# Mutating a minibinder against a polyketide cyclase

The target, a polyketide cyclase: MAITFEHGIDLPHSPHEVFTLLDDYSKVPLWLKRCEGVAKQGTGPNKVGDKLRYAYNEAGRHGLMDGVITAYETDRHMAYRYFDKMMAVAVEFRMAPNGEGTRLTHRIEITPHSFMAKLMTPMFRMKLPRQTVQTMENVRALLARSSVVALSEAERQH

The starting 82-residue minibinder: GNEEVILELIEELKDFEYFYSIFIEFEEEIFEEFDEASDDDSDDDEEEEIYIKLSVLRYMKIQMAVMYRFLVRKLIKAIRKQ

Predicted starting complex, target first:
């Protein structure tokens, strides 16, 4: 039985700007709480089927999940599936043009596999919306900060 | 043999500890919201929603305690069979 939540926000940044931030795995720890890192196995442009490793620290414990890119459409759509012995987590972002900005939609699906993970379902149902909303607000804040830095760099060149 | 059972039970106890730690952190977050909501100025609907959440968490905590005792008993029994 899967636990899902979806949240959308309006951003004053182009789909390309939003996609570029989310596709930069070195910046994932800046907007995803408890993330220590995301790394791709292999090189080259991202594509469906590329393998990922997701490292996190939850309640003082390090953990790892294996992952795979499940959707990748430049400036419009990206999705991942992460998994370990206890659960699978599907992560999705969609970017739609909205005037000069973007409607960003984020969806999370948790599928508990182990008995202990299934027992935690009521907690996951309460926790997931809170975490998803916070993630989206962190993305909003990071985009706003990145725009200010870029403007400052352009001004210094003259 | 019993060695395999013992190792499996140890892994289940590690899984329990992991989820228990997450649960305690989350319970504290909800309890803080309840304390804030009970300070006179909160919407009645908001306070009721948080109370329901705390009731679910209390029930889960009891279930986790029962599971812990069960796993520990099984581990002790498996060790004694060696």
């Amino acid at each position: 039985m899967a636990i899902t939540f979806e949240h959308g926000i309006d951003l004053p940044h182009s789909p390309h700007e939003v996609f570029t931030l989310l596709d930069d795995y070195s910046k994932v720890p800046l907007w995803l709480k408890r993330c220590e890192g995301v790394a791709k196995q292999g090189t080259g442009p991202n594509k469906v089927g590329d393998k990922l490793r997701y490292a996190y620290n939850e309640a003082g414990r390090h953990g790892l999940m294996d992952g795979v890119i499940t959707a990748y459409e430049t400036d419009r759509h990206m999705a991942y599936r992460y998994f370990d012995k206890m659960m699978a987590v599907a992560v999705e972002f969609r970017m739609a043009p909205n005037g000069e900005g973007t409607r960003l939609t984020h969806r999370i699906e948790i599928t508990p596999h182990s008995f202990m993970a299934k027992l935690m379902t009521p907690m996951f149902r309460m926790k997931l919306p809170r975490q998803t909303v916070q993630t989206m607000e962190n993305v909003r804040a990071l985009l706003a900060r990145s725009s200010v830095v870029a403007l400052s760099e352009a001004e210094r060149q003259h | 043999g019993n060695e395999e059972v013992i190792l499996e039970l140890i892994e289940e106890l590690k899984d329990f500890e992991y989820f228990y730690s997450i649960f305690i952190e989350f319970e504290e977050e909800i309890f803080e919201e309840f304390d804030e909501a009970s300070d006179d100025d909160s919407d009645d609907d908001e306070e009721e929603e948080i109370y329901i959440k705390l009731s679910v968490l209390r029930y889960m905590k009891i279930q986790m305690a029962v599971m812990y005792r069960f796993l520990v008993r099984k581990l002790i029994k498996a060790i004694r069979k060696q």

The target site centres on a greasy helical surface that includes F115, M116, M120, M123 and M126, with M86 on a nearby loop. Polar and charged residues border it: R34, Y56, E58, R61, K85, K127 and R130. The binder meets this surface with two helices. All structures and outcomes here come from computation, and none is measured in an experiment.

1. Y18K, I22V, M60L and M67V leave the binder about as potent as the start, by prediction. On helix 1, K18 loses tyrosine's hydrogen bond to target Y56, while V22 still touches target E58 and M123. On helix 2, L60 loses target P122 and V67 keeps target F115. A new hydrogen bond from binder S21 to target R61 may offset the losses. The starting design stays.

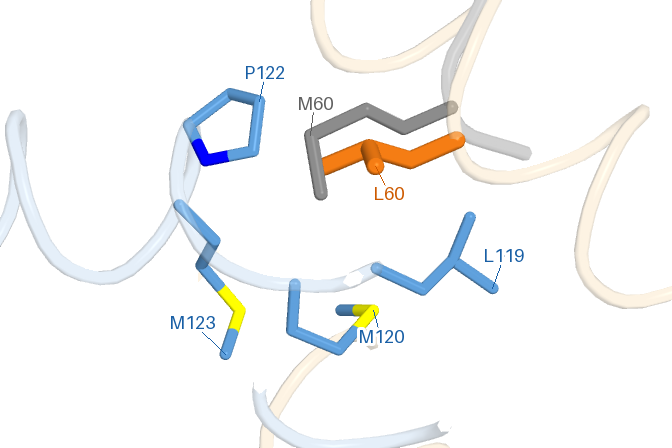
M60L is shown near target M120, P122 and M123, with the old side chain gray, the new one orange and target residues blue. Dashes in these pictures mark polar contacts in a single prediction; the text counts only contacts that most of the models share.

2. F16M, S21L and E33F give far weaker predicted binding than the start. Binder M16 still meets target M116, and L21 reaches target R61. Binder F33 rests against target R130 but cannot replace glutamate's salt bridge, and binder E29 loses its bridge there too. Depriving that arginine of acidic partners is a plausible cost.

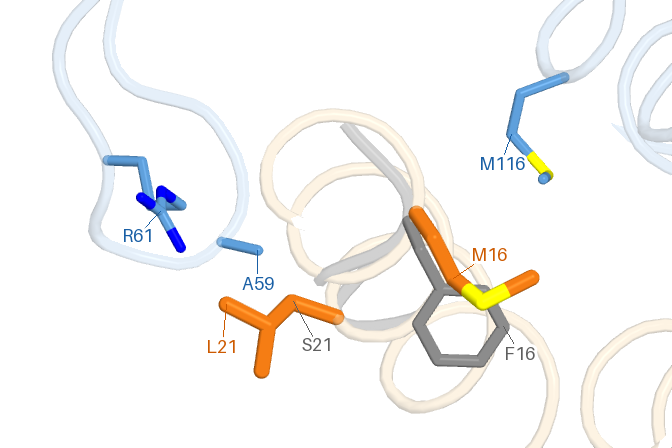
F16M and S21L are shown with target A59, R61 and M116.

3. With E17P, S21D, K53E and M67V in place, the target is predicted to be engaged better. Binder D21 gains a salt bridge to target R61. On helix 2, E53 turns a like-charge encounter with target R130 into a salt bridge, while binder E29 switches from that arginine to target R34. Binder V67 adds target L119, and P17 only grazes target R61. Better charge matching seems the likeliest explanation, though no mutation is isolated. All four carry forward.

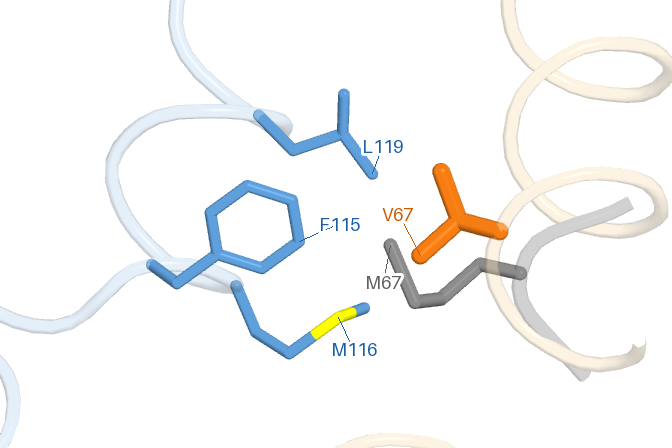
M67V is shown with target F115, M116 and L119.

4. For F19L, I22V and M64L, the predicted change in binding is a large decrease from mutant 3, the best design so far. There, binder F19 sits among target M86, M87, M116, A117, M120 and F124, while I22 meets target M123 and M64 meets target M120. The mutant cannot be placed reliably, so contacts cannot explain its decline.

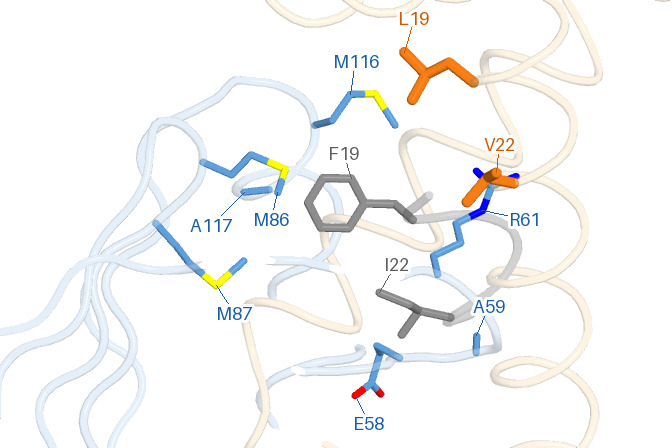
F19L and I22V are overlaid on the earlier pose near target E58, M86, M87 and M116.

5. The mutant D21A, E25F, V56S, V67I shows a large loss of predicted affinity. Its position on the target is uncertain. It removes the acids that paired with target R61 and R34 and puts a small polar serine where valine touched target M126, any of which could hurt.

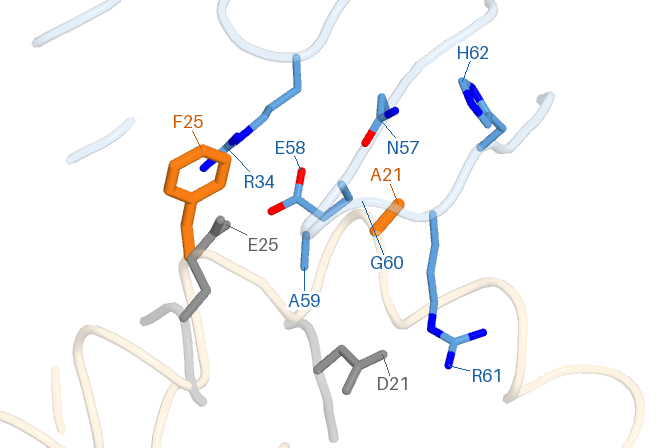
E25F and D21A are overlaid on the earlier pose near target R34, E58, A59 and R61.

6. F16V, D21T, E29K and E33Q are predicted to render the binder far less potent. No dependable arrangement emerges. The three replaced acids had bridged to target R61, R34 and R130, so a poorer match to the positive rim is a reasonable suspicion, alongside the smaller side chain facing target M116.

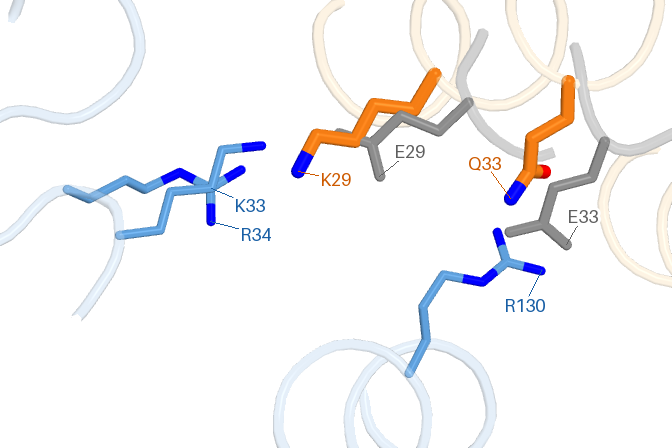
E29K and E33Q are shown with target K33, R34 and R130.

7. Against the best design so far, F16M, Y18K and E33K give weaker modelled binding. Binder M16 keeps target M116, and this time K18 preserves the hydrogen bond to target Y56. The clearest difference is at binder position 33, where a salt bridge to target R130 gives way to neighbouring positive charges that probably repel.

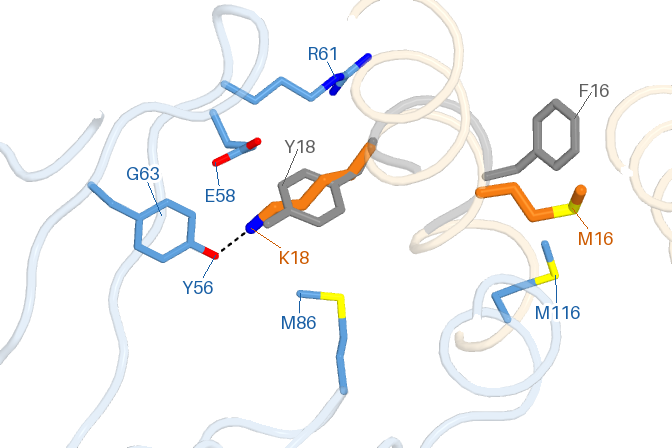
Y18K and F16M are shown with target Y56, R61, M86 and M116.

8. With E12R, F16Q, Y18N and E25K, the target is expected to be engaged far worse. The complex is too uncertain to read contacts from. Two acids become bases, including the partner of target R34, and polar amides replace the rings that covered target M116 and M86. Both charge and packing may suffer.

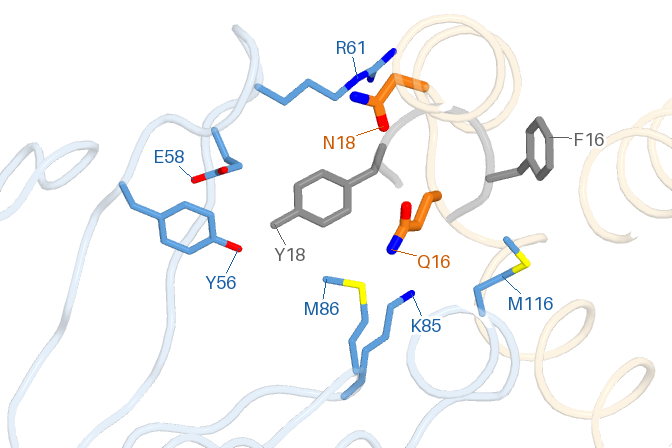
Y18N and F16Q are overlaid on the earlier pose near target Y56, R61, M86 and M116.

9. F19Q, F26H, E53Q and V67Y bring a large decrease in computed binding. Binder Q19 keeps only target M86 and M116 from phenylalanine's hydrophobic pocket. Binder H26 hydrogen-bonds to target E58 but leaves target M126 and R130, and Q53 loses its salt bridge. Binder Y67 adds target M116, apparently too little to make up for more polar side chains on a greasy surface.

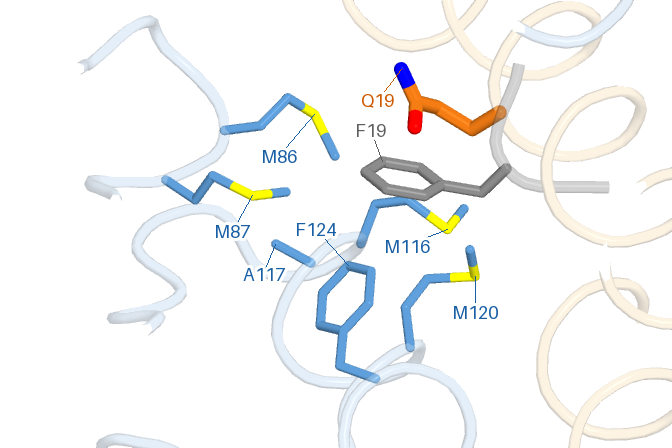
F19Q is shown with target M86, M87, M116, M120 and F124.

10. The mutant F19L, E25D, E27T suffers a large loss of predicted affinity. It has no trustworthy placement, leaving the cause open. Binder E27 had no lasting target contact, whereas the other two mutations shorten side chains that reached the hydrophobic pocket and target R34.

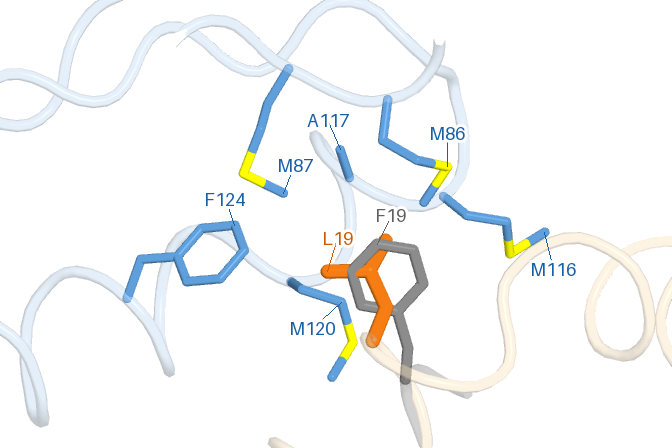
F19L is shown with target M86, M87, M116, M120 and F124.

11. I22V, F23Y, E53L and V56I render the binder far less potent in the prediction. Binder V22 and Y23 still meet target M123, and L53 and I56 still meet target M126. However, leucine cannot bridge to target R130, and binder Y18 loses its hydrogen bond. With packing largely preserved, the missing polar interactions may matter.

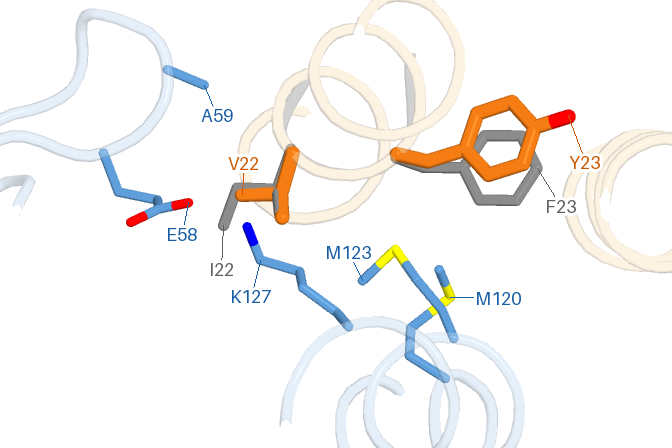
I22V and F23Y are shown with target E58, M123 and K127.

12. Compared with the best design so far, E12I, D21V, F23M and E53F give far weaker predicted binding. Packing spreads: binder I12 reaches target F115, and M23 adds target M120. Yet V21 and F53 forfeit the salt bridges to target R61 and R130, suggesting that extra hydrophobic contact is a poor substitute for charge pairing at the rim.

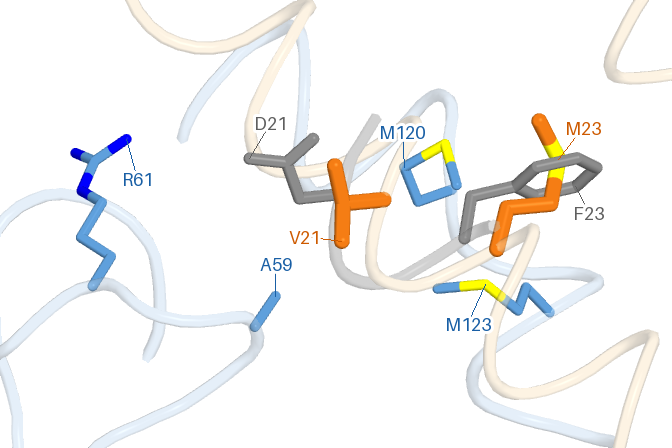
F23M and D21V are shown with target A59, R61, M120 and M123.

13. With F16E, F19L, F23R and E25D in place, modelled engagement is far worse. No reliable complex is obtained. Charged groups replace the phenylalanines that lay against target M116 and M123, and burying charge against methionine is generally costly, so these two mutations are plausible contributors.

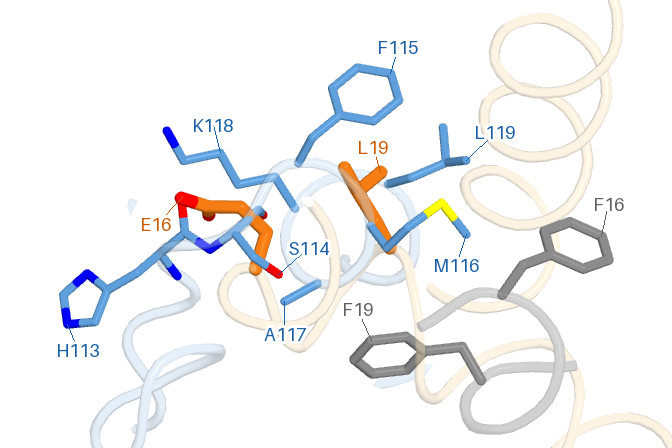
F19L and F16E are overlaid on the earlier pose near target F115, M116 and A117.

14. For Y18W, M60Y and V67F, predicted binding falls sharply. Each enlarges a side chain already touching the target: binder position 18 at target Y56, 60 at target M120, and 67 at target F115. Crowding is possible, but the mutant's placement is too doubtful to confirm it.

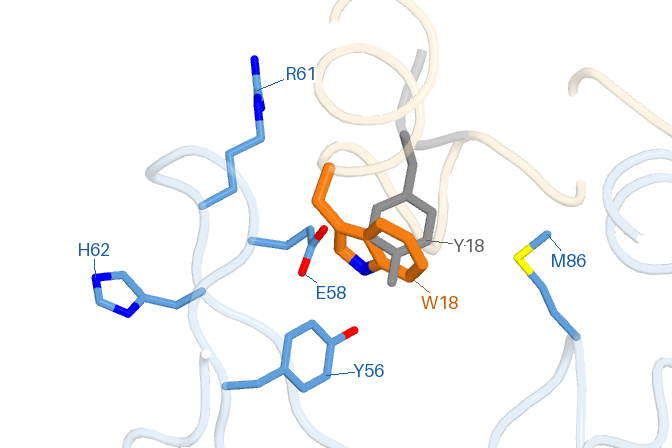
Y18W is shown with target Y56, E58, R61 and M86.

15. The mutant D15I, F19L, I30V gains predicted affinity over mutant 3. Binder I15 gives up a salt bridge to target K85 but stays against target M86, a suitable neighbour for isoleucine. Binder L19 remains in the pocket without reaching target M87 or F124, and V30 draws back from target R130. Meanwhile, binder E12 gains hydrogen bonds to the backbone of target F115 and M116, which may outweigh those losses. Earlier mutants containing F19L fare badly, so its companions appear to matter. All three mutations carry forward.

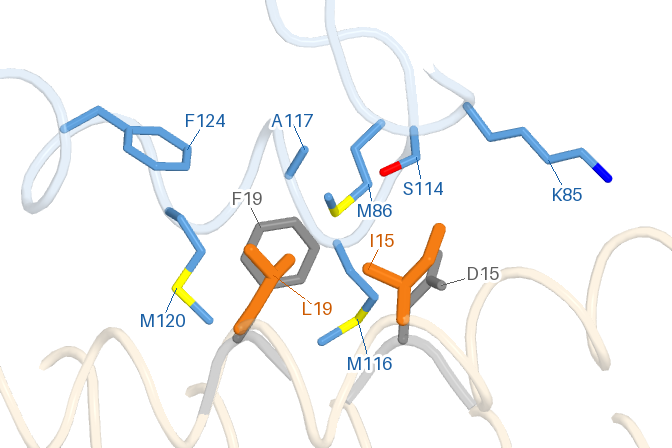
F19L and D15I are shown with target K85, M86, M116 and M120.

16. F16H, P17A, D21N and M60I are predicted to make the binder less potent than mutant 15. Binder H16 keeps target M116 and A17 makes no stable contact, but N21 loses the bridge to target R61 and I60 loses target M120. Binder E12's hydrogen bonds to the target backbone also vanish, so lost polar anchoring may contribute.

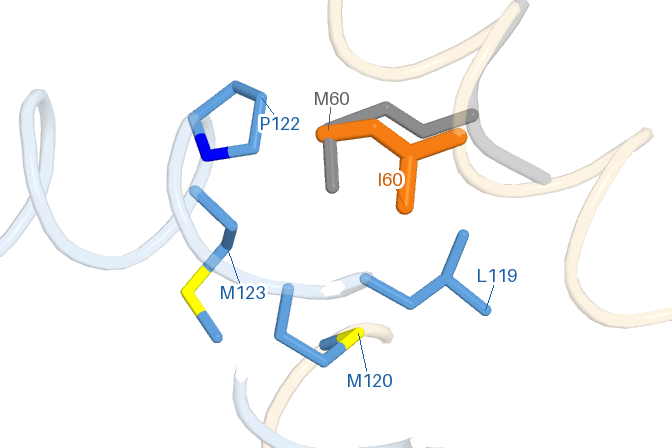
M60I is shown with target M120, P122 and M123.

17. Against the best design so far, Y18E, D21M, F23A and F26Y give far weaker computed binding. Binder Y26 adds hydrogen bonds to target R130 and the backbone of target M126 and K127. However, binder E18 loses target Y56 and M86, M21 cannot bridge to target R61, and A23 scarcely reaches target M123. Together these losses seem to outweigh the new bonds.

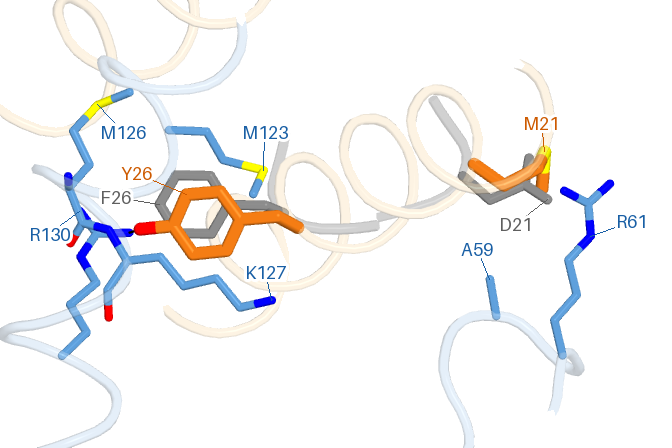
F26Y and D21M are shown with target R61, M126, K127 and R130.

The best design overall is mutant 15, which carries D15I, E17P, F19L, S21D, I30V, K53E and M67V relative to the start: GNEEVILELIEELKIFPYLYDIFIEFEEEVFEEFDEASDDDSDDDEEEEIYIELSVLRYMKIQMAVVYRFLVRKLIKAIRKQ

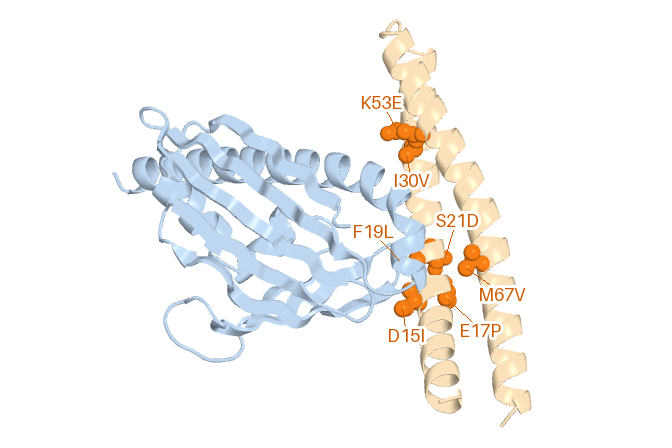
The final complex shows the target in pale blue and the binder in pale orange, with side chains that differ from the start as orange spheres.

The predictions favor a hydrophobic face over the target's methionine-rich centre. Binder I15, F16, L19, I22, F23 and F26 supply it from helix 1, with V56, L57, M60, M64, V67 and L71 from helix 2. Binder position 19 can hold phenylalanine or, in the right company, leucine. Binder Y18 combines packing with a hydrogen bond to target Y56, although one lysine-containing mutant holds level.

Around that face, the predictions favor acids: binder E11 with target K85, D21 with target R61, E25 with target R34, and E33 and E53 with target R130. Binder E12 adds hydrogen bonds to the target backbone. They disfavor combinations that neutralize or reverse the acids facing the arginines, put polar or charged groups on the greasy centre, or enlarge several contacting side chains at once. Because every mutant changes several positions, these preferences are better supported as a pattern than for any single residue.